Client: How does a minibinder grip a site where oily side chains lie among lysines, glutamates and exposed backbone? The target is a VRR-NUC domain protein from Bacillota.

Target sequence: MVEQEKKVEKAMVRMLWNLGCESYKFVSPNCRGVPDRLFITEEGKVFFAELKTIKGRLSSLQENQIKKLKALKQEVYVIYGMEGVRKFVEDFQNNRLSGTEYR

Starting binder: NLSPEEIRLRRALRRRMIAILERGPAPGQTFESQVRSLTAVNEARNAEEMRRIEEEIERDFPAPQ

Backbone model:
């Protein structure tokens, strides 16, 4: 269960690192429901990403935190499975990121 | 339009805020307050605003002792 999410997360980190992005993982116990990772692009833009397996879903706590981040003008994405990663990276490379979910 | 120096300063402030967010909120801080400061960095329009924001960050999220 956790192993497959870890695979998706590692793929995302590796692919975006190859495109100039740095990534930071949230491990603080005081930040429940926050997205798994924060990325900073080569141009200095910041976005949050939650990584899920293809069959994963957001908890209510995660949904609430995403709403709060968006209200604070942050870009937040939820990426499902390896195909979600591929689609996200493609849109990232072509400057056409949109919406919240990538499957 | 930001100058090249201002772009560099904003990028540095973004990286500082990312480090603060990665540590998580210390007692007396909230995740929302940290994100609000990141938003202020992202919206800074000149070096004067960036210096003021830097001072606020140092006051609001001091380095651990």
């Amino acid at each position: 269960m956790v192993e497959q999410e870890k695979k998706v997360e590692k793929a995302m980190v590796r692919m975006l690192w190859n495109l100039g992005c740095e990534s930071y993982k949230f491990v603080s116990p005081n930040c429940r429901g926050v997205p798994d990772r924060l990325f900073i692009t080569e141009e200095g833009k910041v976005f949050f990403a939650e990584l899920k397996t293809i069959k994963g879903r957001l908890s209510s706590l995660q949904e609430n935190q995403i709403k709060k981040l968006k209200a604070l003008k942050q870009e937040v994405y939820v990426i499902y499975g390896m195909e979600g990663v591929r689609k996200f990276v493609e849109d990232f490379q072509n400057n056409r990121l949109s919406g919240t979910e990538y499957r | 339009n930001l100058s090249p120096e201002e772009i560099r300063l904003r990028r540095a402030l973004r990286r500082r805020m990312i480090a603060i967010l990665e540590r998580g909120p210390a007692p007396g801080q909230t995740f929302e307050s940290q994100v609000r400061s990141l938003t202020a960095v992202n919206e800074a329009r000149n070096a004067e605003e960036m210096r003021r924001i830097e001072e606020e960050i140092e006051r609001d999220f001091p380095a651990p002792q």

Consultant: It has to cover nonpolar surface while leaving polar groups access to water or a partner. All structures and binding effects here are computed, not measured. Each variant is compared with the reference, the best design so far.

Client: What does the binder mutation R23Q do?

Consultant: R23, in helix 1, only brushes target S28. Predicted binding stays about the same, so the reference stands. Glutamine finds no lasting contact, suggesting a peripheral position.

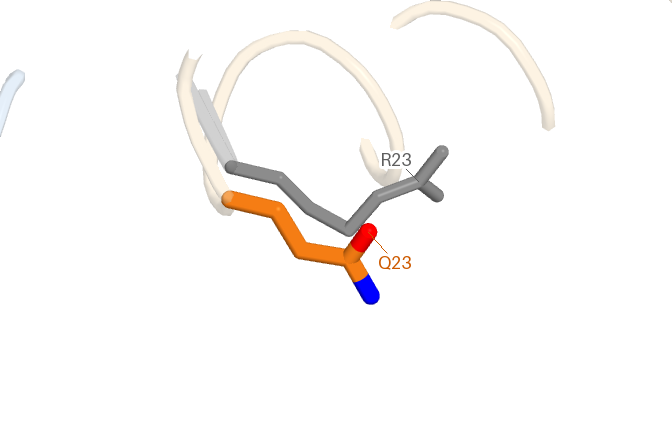
R23Q, with the old side chain gray and the new one orange; target residues, blue in close-ups, are too distant to appear here. In every panel, a dashed line is a polar contact in that particular model; the text goes by what most predictions agree on, which may be fewer bonds.

Client: And L38Q, in helix 2?

Consultant: Binder L38 grazes target V46 and Q74. The mutation is predicted to impair binding and is dropped. The variant cannot be placed reliably on the target; perhaps a polar amide suits these partly oily surroundings poorly.

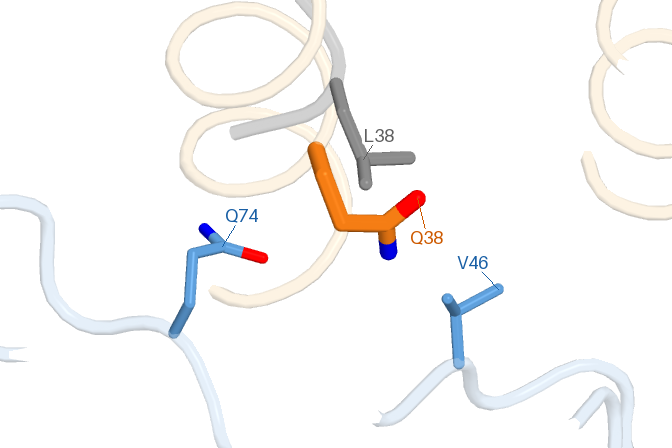
L38Q beside target V46 and Q74.

Client: What about I18Y, in helix 1?

Consultant: I18 rests on target Y24, L38 and I40. Tyrosine is predicted to diminish binding, so isoleucine stays. No dependable binding arrangement emerges, possibly because the ring is too bulky for this patch.

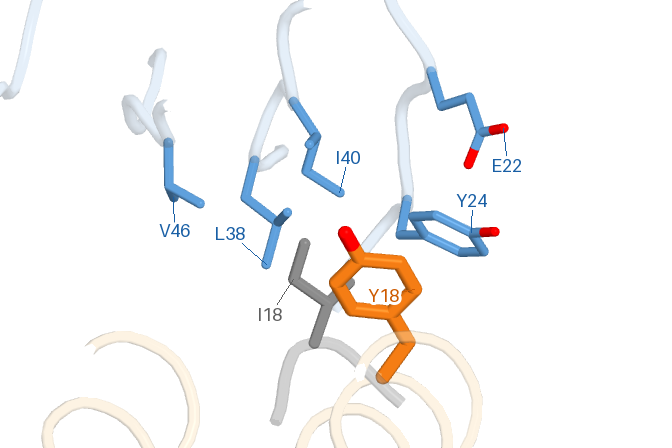
I18Y with target E22, Y24, L38, I40 and V46.

Client: How does N42Q fare?

Consultant: N42, in helix 2, has no consistent target contact. This mutation is predicted to improve binding greatly and gives the new reference. Glutamine hydrogen-bonds to target Q74, plausibly through its longer reach, while binder E32 stops packing against target L72.

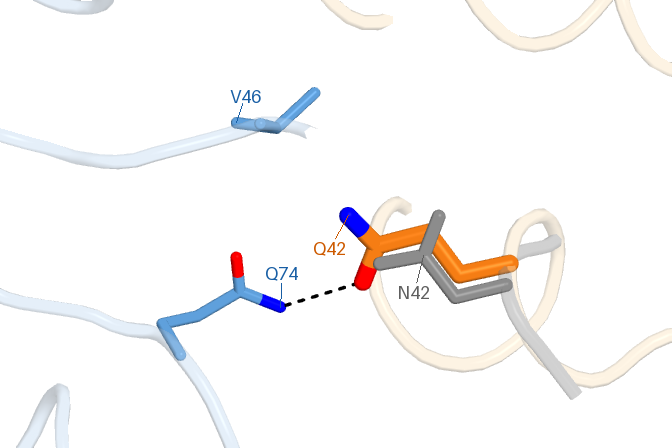
N42Q near target V46 and Q74.

Client: With Q42 in place, what does P25A do?

Consultant: P25, in the loop after helix 1, lies against target N30 and C31, its backbone hydrogen-bonding to N30. Alanine is predicted to impair binding and is set aside. Only the N30 packing survives, though binder R14 gains contact with target V46. Proline's rigidity may help position this loop.

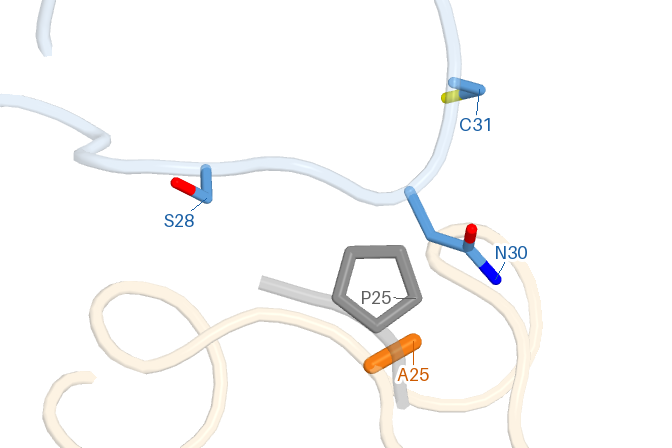
P25A with target S28, N30 and C31.

Client: And I57F, in helix 3?

Consultant: I57 has no regular contact with the target. Phenylalanine is predicted to diminish binding sharply and is discarded. The complex becomes uncertain, which interface contacts don't explain; the ring might disturb the binder's own fold.

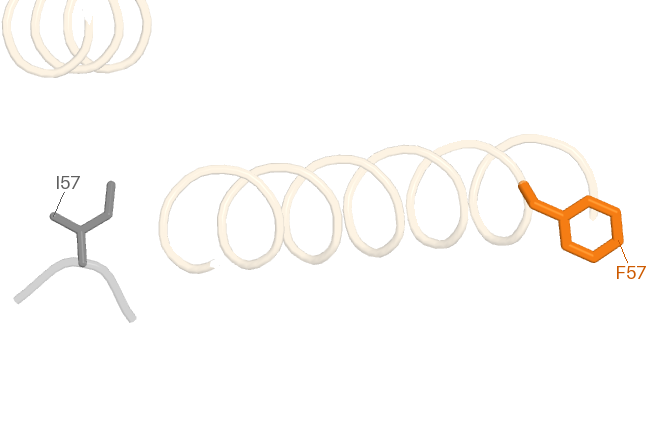
I57F overlaid on the earlier design's pose, with no target residue near enough to draw.

Client: What happens with L21M?

Consultant: L21, in helix 1, sits against target F26. The swap is predicted to impair binding severely, so leucine remains. Methionine touches both F26 and F48 of the target, while binder T39 loses contact with target K73. Leucine's shape may matter more than extra reach.

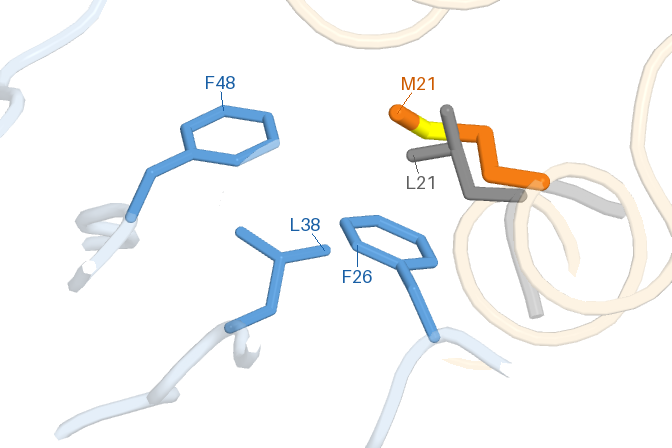
L21M among target F26, L38 and F48.

Client: How about R14A?

Consultant: R14, in helix 1, leans on target G44 and hydrogen-bonds to its backbone. Alanine is predicted to boost binding and joins Q42 in the reference. It packs against target I40, while binder I7 and R10 pick up contacts with the target's E43–G44 loop. Binder E22 leaves target Y24, and binder P25 loses its hold on target N30 and C31. A small side chain may let the helix settle differently.

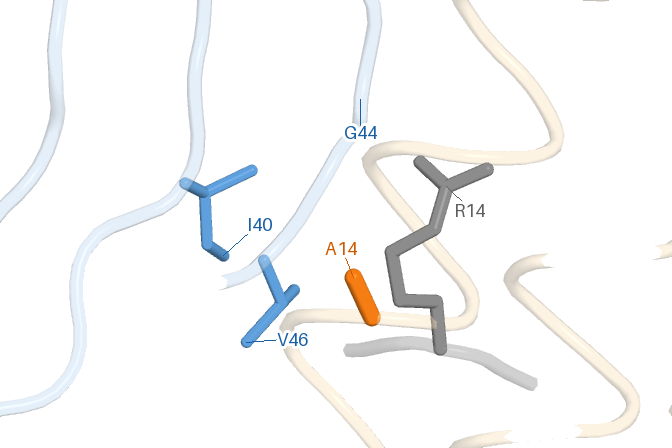
R14A with target I40, G44 and V46.

Client: What do R10Y and R15V do together?

Consultant: Both are in helix 1. R10 hydrogen-bonds to the target's E43 backbone and touches its G44 and like-charged K45; R15 contacts target I40 and forms a salt bridge with target E22. The pair is predicted to diminish binding greatly, and neither is kept. Tyrosine retains only the G44 contact, valine skims target Y24 and I40, and binder A14 leaves I40. The lost polar links may be responsible, but the two effects cannot be separated.

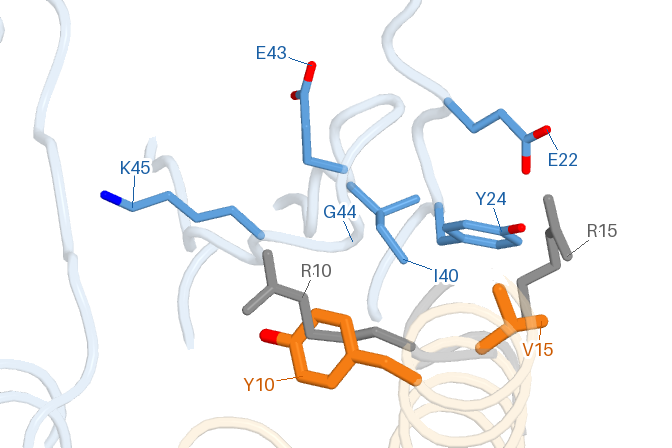
R10Y and R15V with target E22, Y24, I40, E43, G44 and K45.

Client: And L21G?

Consultant: L21 still rests on target F26. Removing its side chain is predicted to impair binding, so the reference holds. Glycine only grazes target V27, S28 and P29, probably leaving the aromatic ring less covered, and it may also loosen the helix.

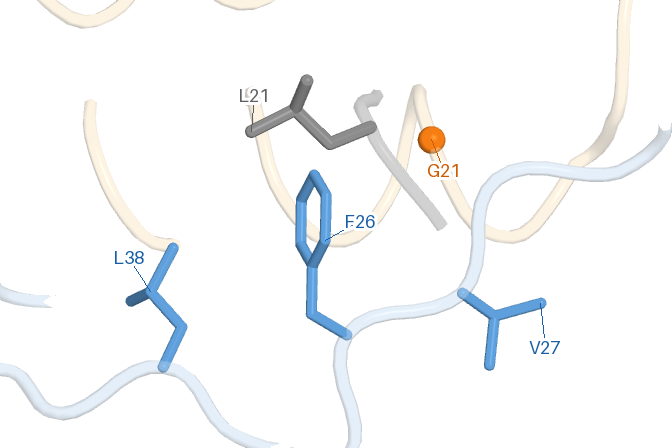
L21G near target F26, V27 and L38.

Client: What comes of V35H?

Consultant: V35, in helix 2, nestles among target L69, L72 and Q74. Histidine is predicted to diminish binding steeply and is rejected. No trustworthy placement results; a larger, more polar ring probably fits badly against those leucines.

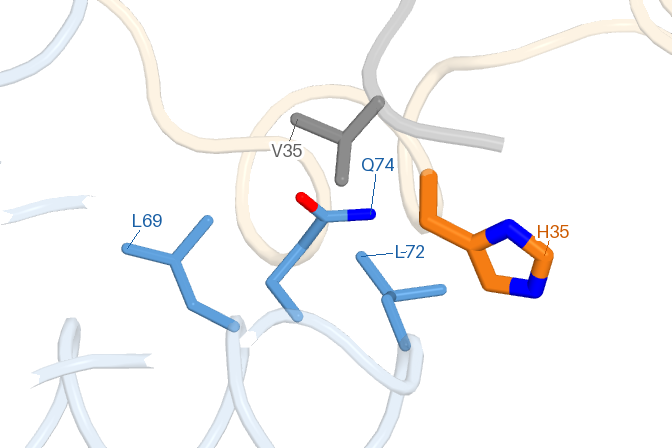
V35H overlaid on the earlier design's pose, with target L69, L72 and Q74.

Client: And L38T?

Consultant: Binder L38 now packs against target V46, F48 and Q74. Threonine is predicted to impair binding heavily, so leucine stays. As with glutamine, the binding geometry is unresolved, suggesting that this position needs a substantial nonpolar side chain.

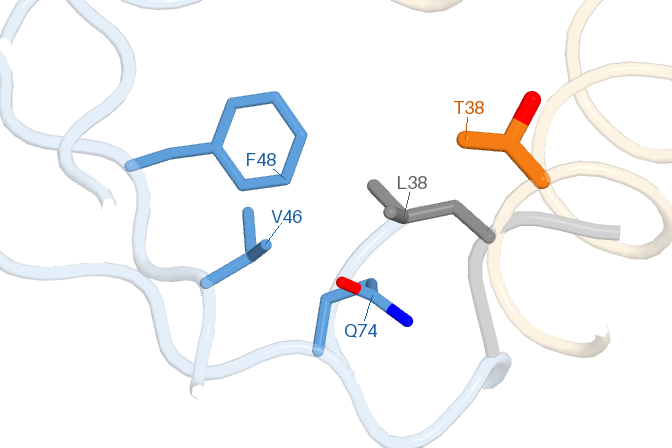
L38T beside target V46, F48 and Q74.

Client: What does I7V do?

Consultant: I7, early in helix 1, touches target E43. Predicted binding is essentially unchanged, and so the reference stays. Valine keeps that contact, so the extra carbon seems dispensable.

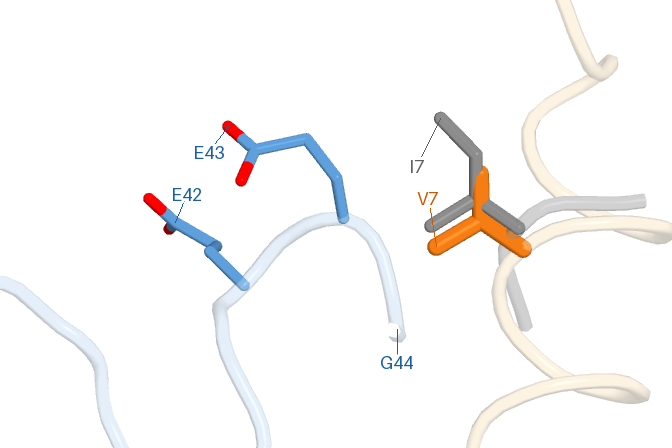
I7V with target E42, E43 and G44.

Client: How does I18T compare?

Consultant: I18 covers target Y24, L38 and I40. The variant is predicted to bind about equally well and is not adopted. Threonine keeps the Y24 and L38 contacts. Unlike tyrosine, it is compact and branches at the beta carbon as isoleucine does, which may preserve the fit.

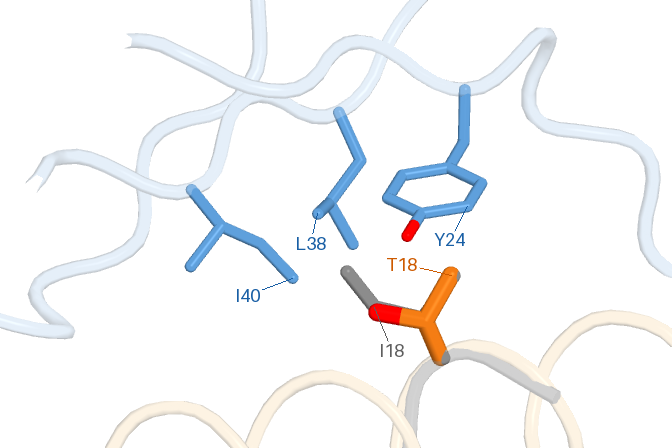
I18T against target Y24, L38 and I40.

Client: And P25T?

Consultant: In this reference, P25 has no persistent target contact. Threonine makes little difference to predicted binding, so proline stays. Its side chain and backbone hydrogen-bond to target N30, but binder R15 loses packing against target E22 and I40, perhaps offsetting the gain.

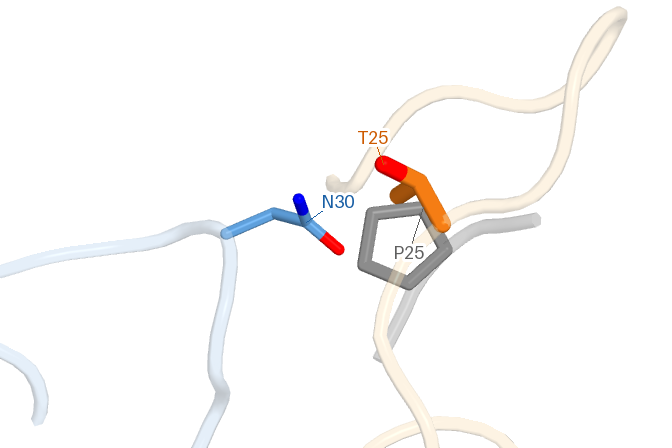
P25T beside target N30.

Client: What about E22M with Q42N?

Consultant: Binder E22, in helix 1, lies on target F26; Q42 touches target K45 and V46, hydrogen-bonding to the latter's backbone. Together the mutations are predicted to improve binding, and both enter the reference. M22 covers F26, while N42 keeps the V46 contacts and hydrogen-bonds to K45 through its own backbone. Binder R11 gains a hydrogen bond to the target's E42 backbone, and binder F31 leaves target V34. Methionine plausibly suits an aromatic neighbor better than glutamate does, but neither mutation can be credited alone.

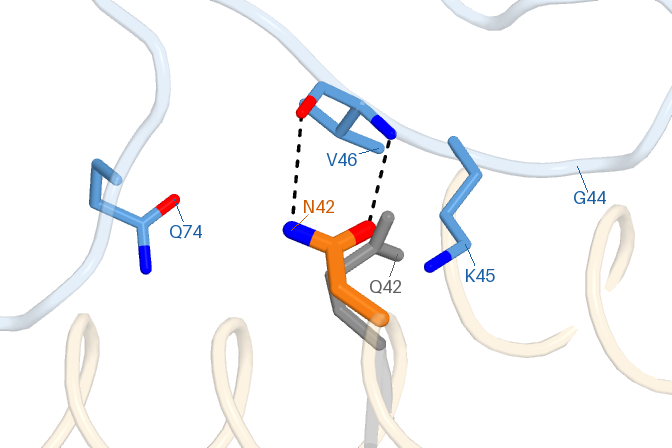
Q42N with target G44, K45, V46 and Q74.

Client: What does I18M do on that background?

Consultant: I18 again spans target Y24, L38 and I40. Methionine is predicted to diminish binding and is not kept. It loses the I40 contact, although binder F31 gains target F26 and V34. Threonine loses I40 without a penalty, so methionine's length and flexibility are likelier causes.

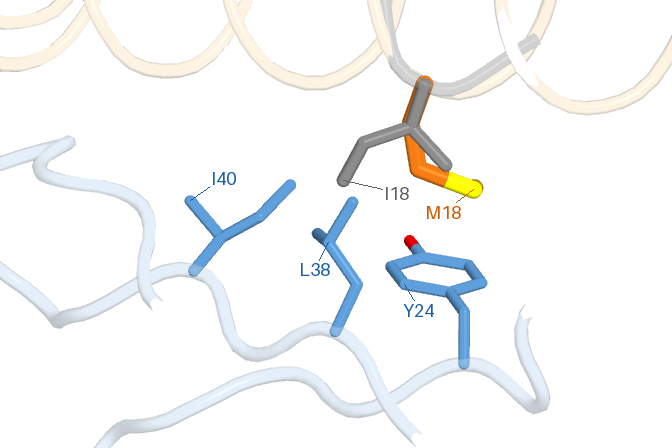
I18M with target Y24, L38 and I40.

Client: And E32K?

Consultant: E32, in helix 2, forms a salt bridge with target K68 and touches target L72. Predicted binding holds roughly level, and glutamate is retained. Lysine keeps only the L72 contact, suggesting that the bridge contributes little.

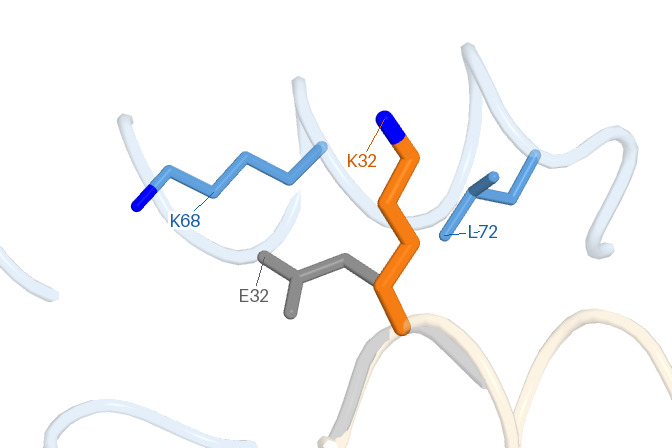
E32K near target K68 and L72.

Client: Which design comes out best overall?

Consultant: The one carrying R14A and E22M, with position 42 back at asparagine. Relative to the start, that combination is predicted to boost binding greatly, and its interface is modelled with confidence.

Final binder: NLSPEEIRLRRALARRMIAILMRGPAPGQTFESQVRSLTAVNEARNAEEMRRIEEEIERDFPAPQ

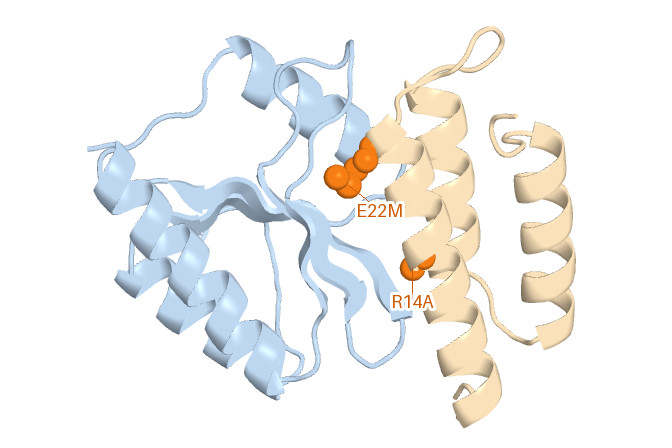
The final complex, with the target pale blue, the binder pale orange and the side chains changed by R14A and E22M as orange spheres.

Client: So what does this target want from a binder?

Consultant: The predictions favor closely fitted, largely nonpolar side chains on two helices. On helix 1, that means a small residue at 14 over target I40, a compact beta-branched one at 18 against target Y24 and L38, and leucine at 21 on target F26. On helix 2, they favor valine at 35 against target L69 and L72, and leucine at 38 against target V46 and F48.

Around that core, they favor keeping binder R10 and R15, which reach the target's E43 backbone and E22 carboxylate, and an amide at 42. Glutamine is preferred there in the starting context, while asparagine does well alongside binder M22. Binder T39 and E43 make polar links to the target's L72–Q74 stretch, though no variant tests them.

Binder positions 7, 23 and 32 tolerate the substitutions tried. The predictions argue against polar replacements at 35 and 38, long or bulky side chains at 18, methionine or glycine at 21, alanine at 25, and phenylalanine at 57, even though that position lies away from the target.